# Shaping a nanobody against a papain-family domain

A glutamate stood out in this binding site, an acidic side chain on a loop beside a patch of methionine, leucine, valine and tyrosine. It belonged to the target, a chordate peptidase C1A papain C-terminal domain-containing protein, and the binder was a 119-residue nanobody. All structures were computed, as was every judgment of whether binding rose, fell or held steady; nothing was measured.

Target sequence: MEQAFAYIKDNGGIDTEECYPYRAEVLQRAVGTIGPISVSIDASLASFRHYSHGVYDDPKCSPIKENHGVLAVGYGSSNGSDYWLVKNSWGTEWGMEGYIMMSRNKHNHCGIATAAVYPVV

Starting nanobody: QVQLQESGGGLVQSGGSLRLSCAASRNDVDFIILGWYRQAPGNQRELVASIVLPDYATYVDSVKGRFTISRDIAENTVYLQMNSLNPEDTAVYYCKGYDARDPDGAAYWGKGTQVTVSS

The predicted pose of the binder on its target:
């Protein structure tokens, strides 16, 4: 998995829009068919640390930095906003009972689609 | 405008079962997270169980194995099946929901339903 991501990163920039849509679609299918998927995100911003509700969208959140492991448990769309439903590990008092809605289909927000890890059955 | 309505509370003997229901007053809401909370007299309101799209459920340790949260999408209703009840489960039970279509909205709370477990 790391070698495949490293290859993509070296061989044309993994931040291109063509690379991002493909990875997002793969993650969406995996969440929909396998169930919860382990992902890595940039959780370094104060706005993330103090998240309380709504769709999280901070333009400073890096699509490249991956410093926190979380669980993608669902996805949806509402009022034109696509989101991932993510379970954080900071307790049920953080966010919405320990969950966060993270922007989906918006330039790989916080890097959520970059390094997905899920159990093989 | 949108309200959550609990039902199914009441008096039950220790060891008994109850099933709580929580329904939205309108069918055009898109609740992404629904949960059950309870508050015993003199205590803070505490989370009991939550369910997230479509059926990812979590429980606090004190009810794990005894309580089951479930969701009926067609009826837009969430349930809490409570088995093996004991007097420590006596509390007002509240339903809580987050509506994905309300980006500025806080959680919606129901009015609560009393559960009393006699010894």
């Amino acid at each position: 998995m790391e070698q495949a991501f490293a290859y993509i990163k070296d061989n044309g920039g993994i931040d291109t829009e063509e690379c991002y849509p493909y990875r997002a679609e793969v993650l969406q299918r995996a969440v929909g068919t396998i169930g919860p998927i382990s992902v890595s995100i940039d959780a370094s911003l104060a706005s993330f640390r103090h998240y309380s509700h709504g769709v999280y969208d901070d333009p400073k959140c890096s699509p490249i930095k991956e410093n926190h492991g979380v669980l993608a448990v669902g996805y949806g769309s509402s009022n034109g906003s696509d989101y991932w439903l993510v379970k954080n590990s900071w307790g049920t008092e953080w966010g919405m009972e320990g969950y966060i809605m993270m922007s989906r289909n918006k330039h790989n927000h916080c890097g959520i689609a970059t390094a997905a890890v899920y159990p093989v059955v | 405008q949108v309200q959550l309505q609990e039902s199914g509370g009441g008096l039950v003997q220790s060891g008994g079962s109850l099933r709580l229901s929580c329904a939205a007053s309108r069918n055009d809401v898109d609740f992404i997270i629904l949960g059950w909370y309870r508050q015993a007299p003199g205590n803070q309101r505490e989370l009991v169980a939550s369910i997230v799209l479509p059926d990812y459920a979590t429980y606090v340790d004190s009810v794990k194995g005894r309580f089951t949260i479930s969701r009926d999408i067609a009826e837009n209703t969430v349930y809490l099946q409570m088995n093996s009840l004991n007097p420590e489960d006596t509390a007002v039970y509240y339903c809580k929901g987050y509506d994905a279509r309300d980006p500025d909205g806080a959680a919606y709370w129901g009015k609560g339903t009393q559960v009393t477990v006699s010894s």

Residues are numbered sequentially along each chain, without an antibody numbering scheme. Each design was compared with the template, meaning the best design up to that point.

## The starting interface

The glutamate, target E97, formed a hydrogen bond with binder Y37 and a salt bridge with binder K96, while framework residue L47 rested on target T92. In CDR1, I32 lay against target M101, and I33 against target M96 and Y99. CDR2 covered the target's strands, with V52 on target L85 and Y99, and Y56 on target P36, V73, K87 and Y99. In CDR3, Y98 met target M96 and E97, and A100 and R101 made backbone hydrogen bonds to target S78 and N79, respectively.

D30->G/Y56->K/Y98->D was expected to weaken binding. The variant could not be placed reliably on the target. Binder D30 had made no lasting contact, but both tyrosines had lain against the target. Charges in their place might have met repulsion, lysine near target K87 and aspartate near target E97, although the effects could not be separated.

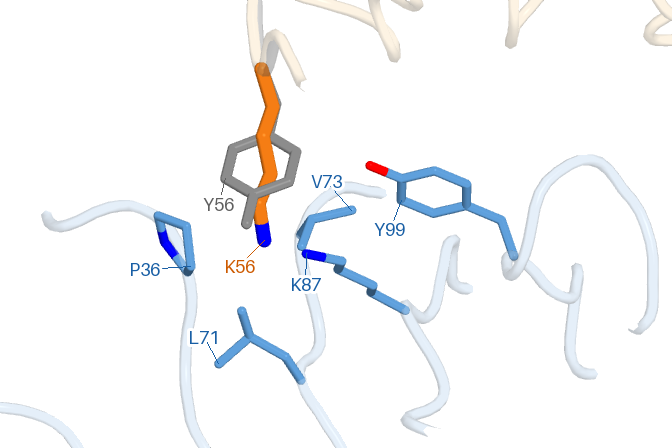
Y56->K laid onto the template's pose near target P36, L71, V73, K87 and Y99, with the old side chain gray, the new one orange and target residues blue. These views use one predicted model apiece and draw its polar contacts as dashes; a bond that most other predictions lack is treated as absent in the text.

T58->I/A100->T gave a poorer predicted binder, again without a dependable pose. In CDR2, T58 had only grazed target K87 and Y99, while A100 had held CDR3 to target S78 through its backbone. Both replacements added bulk, and either might have disturbed the fit.

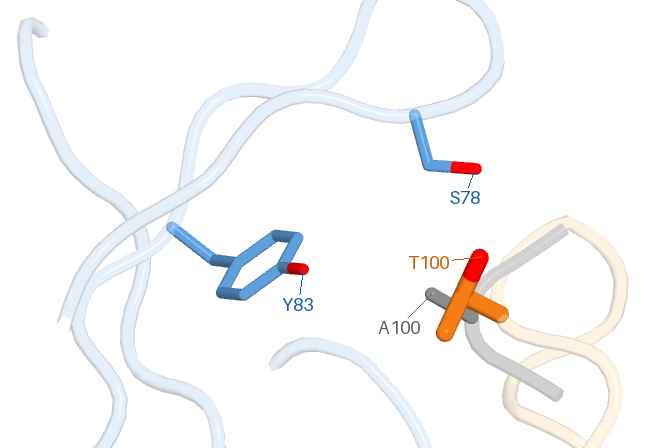
A100->T laid onto the template's pose beside target S78 and Y83.

## CDR3 and the neighboring CDR2 side chains

When L53->I/P103->D/D104->E was modeled, the complex was stabilized, and this design became the template. Binder L53 had brushed target V73 and L85; isoleucine extended that light contact to target G74, Y75 and Y83. Binder P103 had skimmed target N79, whereas D103 made a backbone hydrogen bond to target H53, a residue that binder position 104 only brushed before and after. Binder I32 gained target L85, and L47 left target T92. No single replacement could be credited.

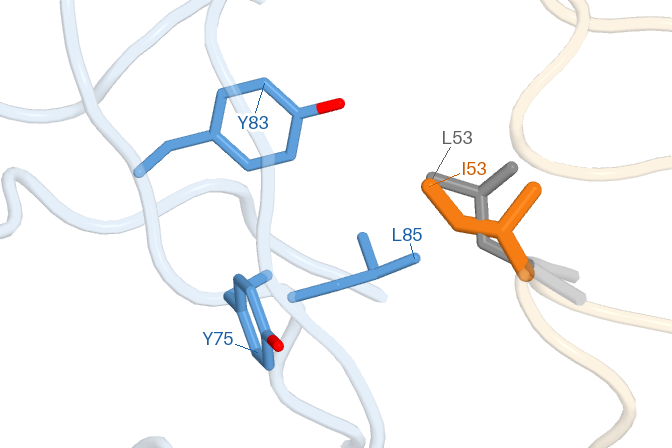
L53->I beside target Y75, Y83 and L85.

E104->Q/G105->V was predicted to strengthen binding, and both replacements were carried forward. Binder G105 had hardly reached target H53, but valine settled against target G54, M96 and M101. Q104 remained peripheral, near target H53 and G54. Binder L47 returned to target T92, and D102 gained a backbone hydrogen bond to target S78 as D103 lost its own to target H53. Covering the methionines with a nonpolar side chain was a plausible source of the gain, though removing the neighboring charge may also have helped.

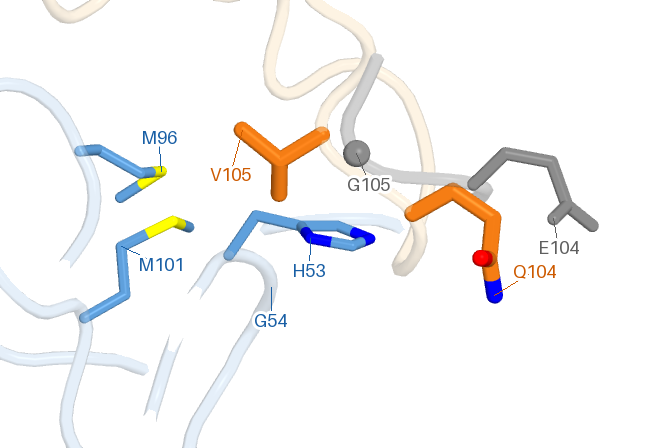
G105->V and E104->Q near target H53, G54, M96 and M101, with the old binder laid onto the new pose.

D103->P brought essentially no change in predicted binding, and the template was kept. The aspartate had by now only skirted the target around G54, S78 and N79, and proline just reached target N79. The backbone hydrogen bond of binder D102 moved from target S78 to N79. Binder I33 gained target E97, while Y56 and V105 lost target Y99 and M96, respectively. Position 103 appeared tolerant.

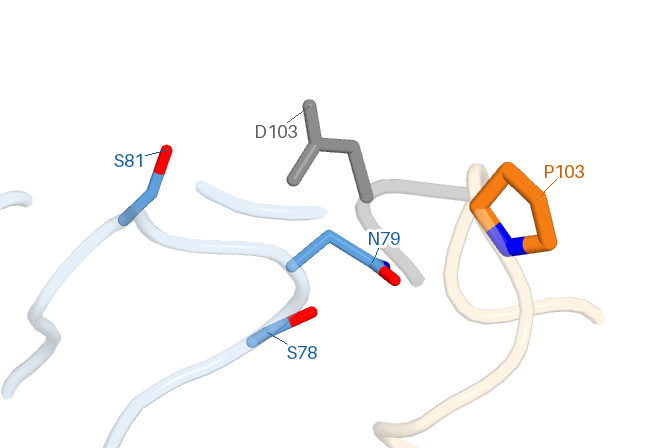
D103->P near target S78, N79 and S81.

When Y56->L/V105->L was modeled, the complex was strongly destabilized. Binder Y56 had spanned target P36, V73, K87 and Y99, of which leucine retained only V73. Binder L105 kept target G54 and M101 but lost M96, and the bond from binder D102 to target S78 disappeared. Both new side chains were hydrophobic, which suggested that shape mattered as well, at one or both positions.

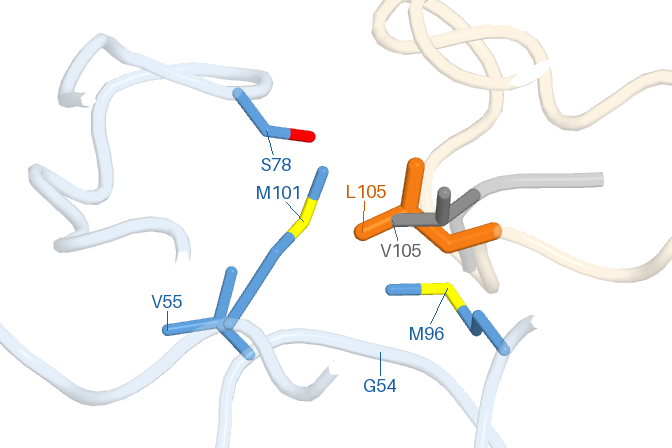
V105->L among target G54, V55, S78, M96 and M101.

## Around the target's methionines and glutamate

I33->Y/S50->G/R101->H was expected to lower affinity. Binder Y33 stayed on target Y99 but exchanged target M96 for E97, with binder I32 picking up M96. Binder G50 lost the serine's faint contact with target Y99, and H101 leaned on target S78, which arginine had only grazed. Binder L47, D102 and V105 lost target T92, S78 and G54, respectively. The larger ring at position 33 may have shifted the binder, but it was not tested alone.

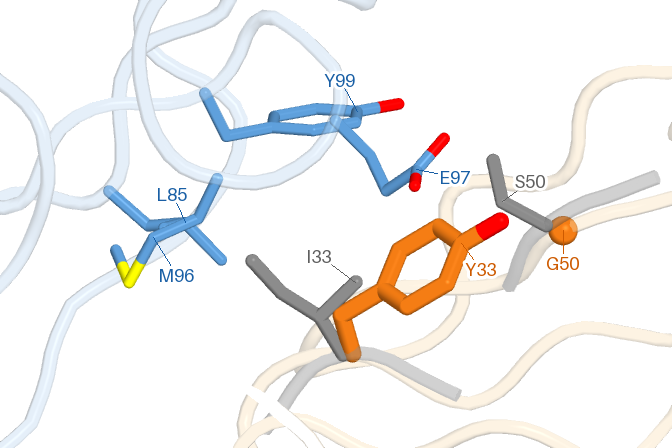
I33->Y and S50->G near target L85, M96, E97 and Y99.

Y98->H yielded a weaker binder in the prediction. Like the template's tyrosine, histidine lay against target M96 and E97 and hydrogen-bonded to E97. Elsewhere, binder V105 lost target G54 and M96, and D102 lost target S78, despite new contacts from binder K96, R101 and A106. The smaller, more polar ring probably supported the nonpolar cluster around the methionine less well.

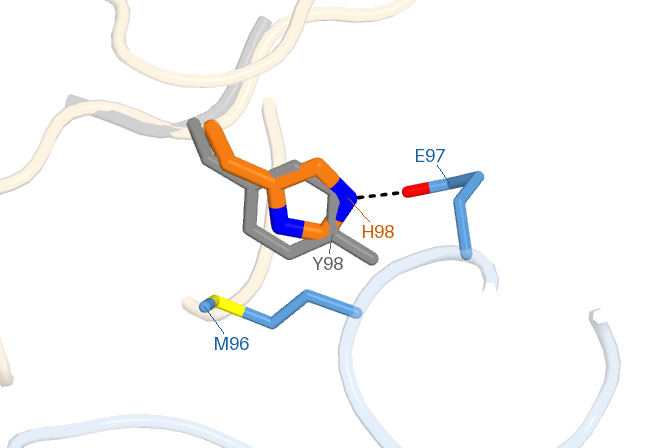
Y98->H against target M96 and E97.

When R101->P was modeled, the complex lost a great deal of stability. The arginine had only brushed target S78 and N79, whereas proline pressed against target V55, S78, Y83 and M101. However, binder A100 and D102 both lost their backbone hydrogen bonds to target S78, and V105 left target G54. Proline restricts the backbone and has no amide hydrogen, so it probably distorted this stretch of CDR3 at a cost the added packing could not repay.

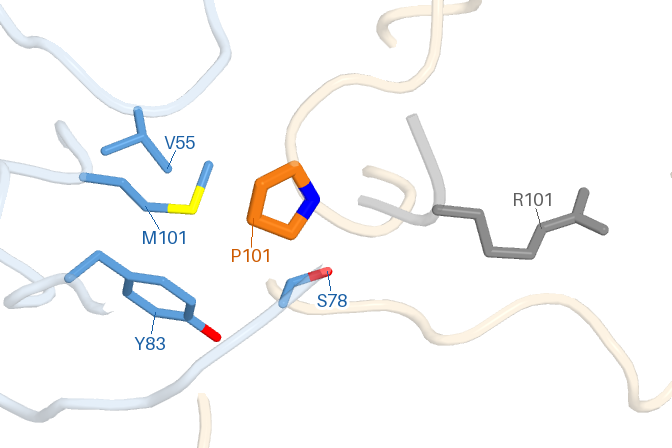
R101->P near target V55, S78, Y83 and M101, with the old binder laid onto the new pose.

Y98->V/D102->Q was predicted to weaken binding severely, and no credible pose emerged. Valine could supply neither the tyrosine's broad ring against target M96 nor its hydrogen bond to target E97. Glutamine altered a residue whose backbone had bonded to target S78. The earlier histidine result made position 98 a likely contributor, without clearing position 102.

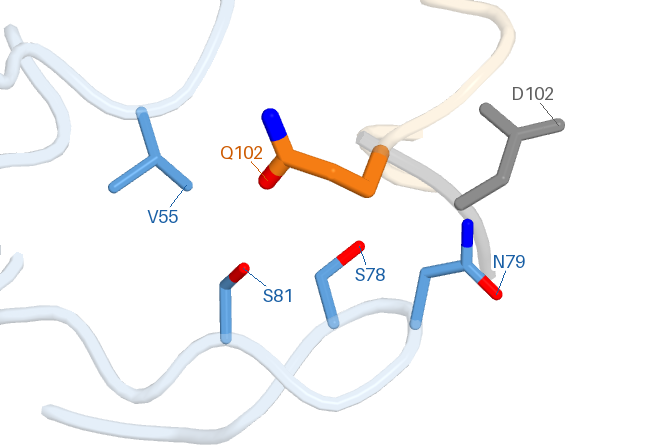
D102->Q near target V55, S78, N79 and S81.

## CDR2 on the target's strands

Y56->E left predicted binding about the same, so the template retained tyrosine. Glutamate gave up the packing on target P36, V73 and K87 and only grazed target Y99. Binder V52 and V105 also lost target L85 and M96, respectively, while Y98 gained target H53, and R101 and D102 made backbone hydrogen bonds to target N79, the latter leaving S78. Those gains may have compensated, but the contacts did not fully explain the result. The ring at position 56 appeared dispensable in this setting.

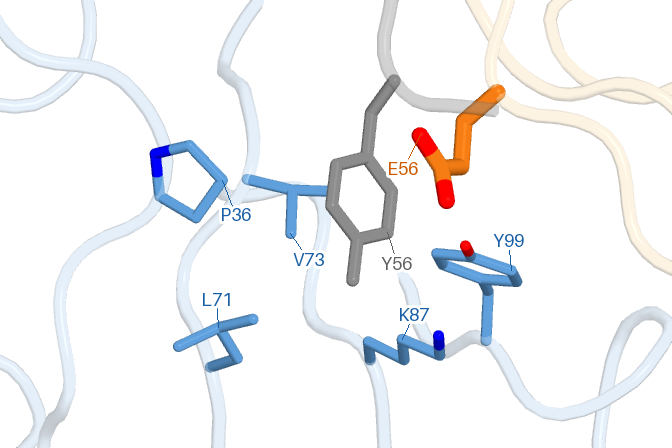
Y56->E near target P36, L71, V73, K87 and Y99.

When Y56->R/A100->L/D102->L was modeled, the complex was greatly destabilized and had no reliable arrangement. Arginine brought a positive charge to a position that had touched target K87. The leucines added nonpolar bulk where the binder's backbone had bonded to target S78. Repulsion and crowding were both possible causes.

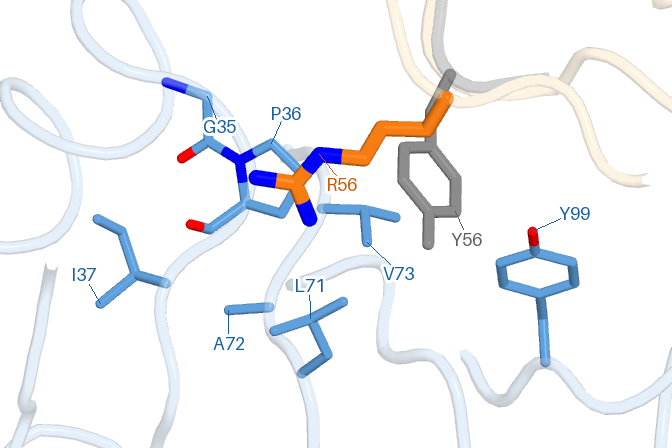
Y56->R laid onto the template's pose near target P36, L71, V73 and Y99.

V52->W/Y56->D was expected to bind far more weakly, and it too found no convincing pose. Binder V52 had fitted against target L85 and Y99, with Y56 nearby. Because another acidic residue had been tolerated at position 56, crowding by tryptophan was the likelier explanation, though aspartate is shorter than glutamate and could have behaved differently.

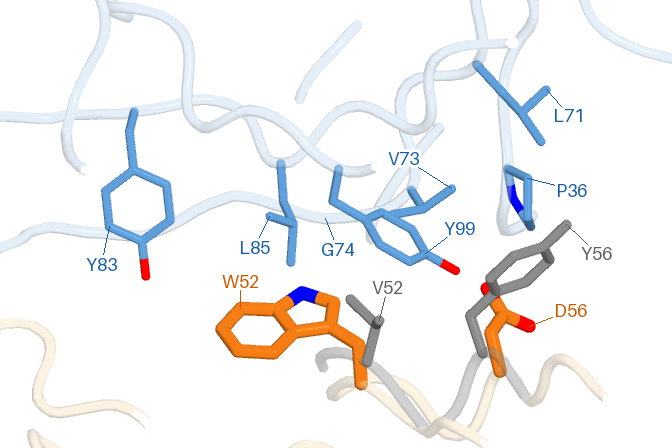
Y56->D and V52->W laid onto the template's pose near target V73, Y83, L85 and Y99.

I53->L made no clear difference to predicted binding, and isoleucine stayed. It had rested on target L85, while leucine made lighter contact with target V73, G74 and L85. Binder L47 and K96 gained target E97, V105 lost target M96, and D102 switched from target S78 to N79. Either aliphatic isomer seemed to suit this nonpolar surface.

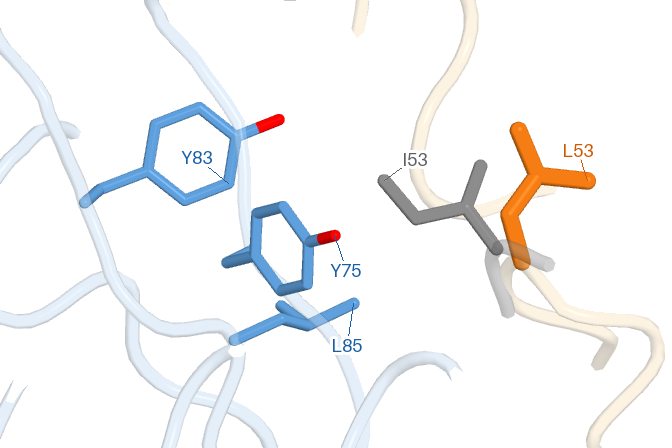
I53->L beside target Y75, Y83 and L85.

## The edges of the interface

When D103->P/Q104->D/V105->T was modeled, the complex became less stable. Binder P103 and D104 only skimmed target N79 and H53, respectively, and were as peripheral as the residues they replaced. Binder T105 hydrogen-bonded to the backbone of target G54 and kept target M96, but lost target M101. Binder I33 gained target E97, and D102 lost target S78. Since proline alone had been neutral, the likelier causes were the charge at position 104 or the polar hydroxyl at 105.

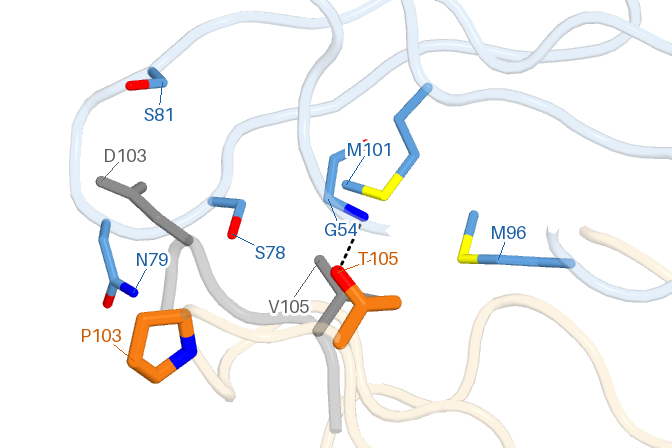
V105->T and D103->P near target G54, S78, N79, S81, M96 and M101.

D30->I was predicted to reduce affinity. This CDR1 aspartate had lightly touched target S77, and isoleucine made no lasting contact. With no other changes, the contacts explained little; an exposed position may simply have suited a polar residue better.

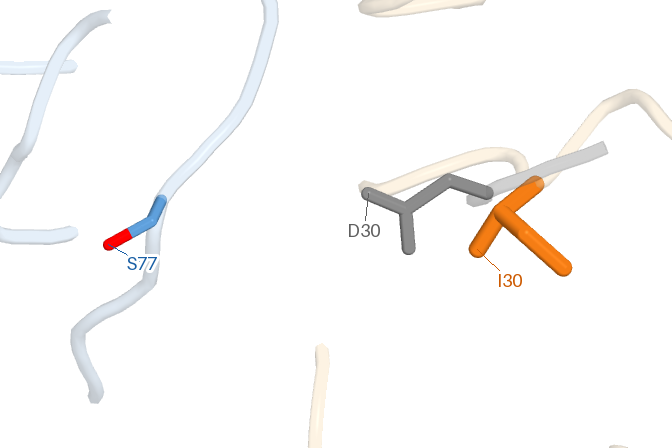
D30->I near target S77.

P54->G gave a better predicted binder and became the template. The binder's proline had only grazed target V73, and glycine made no steady contact. Its neighbors did more, however: binder V52 now reached target V73, and I33 gained target L85 and E97. Removing the rigid ring probably let CDR2, and CDR1 beside it, settle closer to the target.

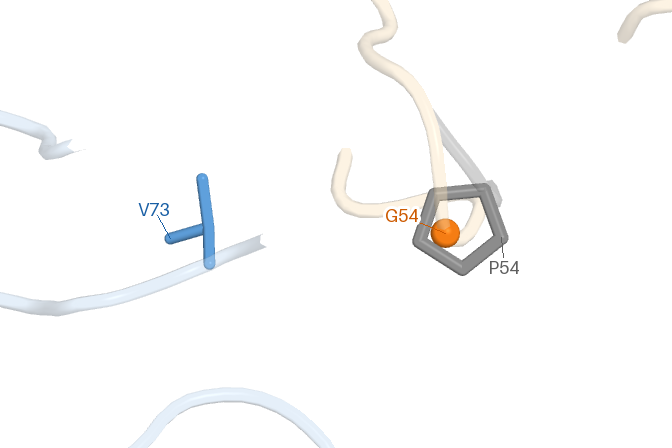
P54->G near target V73.

When A100->T was modeled alone, the complex was destabilized. Threonine kept the backbone hydrogen bond to target S78 and added one to target N79, and binder I32 gained target Y83 and L85. Yet binder I33 lost target L85 and E97, and V52 lost target V73, the very contacts that had arrived with the glycine. The branched side chain seemed to shift the binder out of its closer fit.

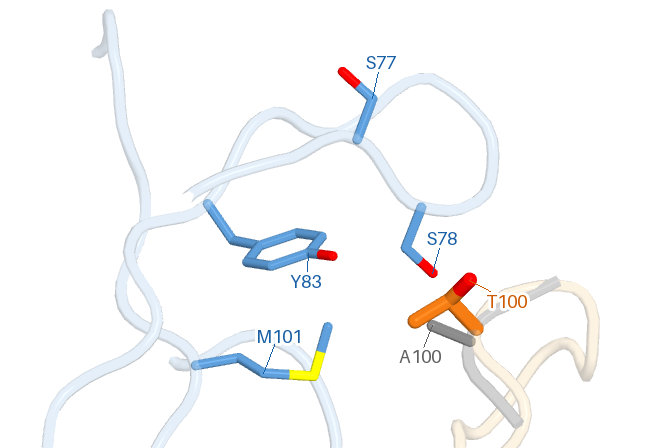
A100->T near target S77, S78, Y83 and M101.

## What the target wanted from a binder

The best design overall was the template produced by P54->G. It differed from the start by L53->I/P54->G/P103->D/D104->Q/G105->V and was predicted to bind far better, although its modeled interface was only moderately certain.

Final nanobody: QVQLQESGGGLVQSGGSLRLSCAASRNDVDFIILGWYRQAPGNQRELVASIVIGDYATYVDSVKGRFTISRDIAENTVYLQMNSLNPEDTAVYYCKGYDARDDQVAAYWGKGTQVTVSS

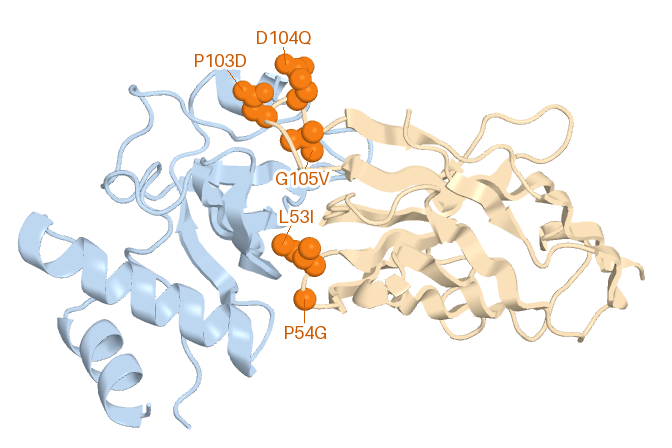
The whole final complex, with the target pale blue, the binder pale orange and side chains that differ from the start shown as orange spheres.

The predictions favored compact aliphatic side chains over the target's nonpolar patch. Binder I32, I33 and V105 covered the methionines, target M96 and M101, while V52 and I53 lay on the strands around target L85, with leucine also acceptable at position 53. Tyrosine was preferred to histidine at binder position 98, against target M96 and E97, and binder Y37, never varied, supplied a hydrogen bond to that glutamate. Binder Y56 covered a broad area, although glutamate served about equally well.

The models also favored backbone freedom at binder position 54, a small residue at 100, and a CDR3 path that let A100 and D102 hydrogen-bond to target S78. Position 103 accepted aspartate or proline, and Q104 finished with a backbone hydrogen bond to target H53.

The clearest things to avoid, on these predictions, were proline at binder position 101, threonine at 100, histidine at 98 and isoleucine at 30. Large aromatics at 33 or 52, positive charge at 56, and leucine or threonine at 105 were suspect, but were seen only alongside other replacements. New contacts at a replaced residue were no guarantee of better predicted binding when the surrounding packing or backbone hydrogen bonds were lost.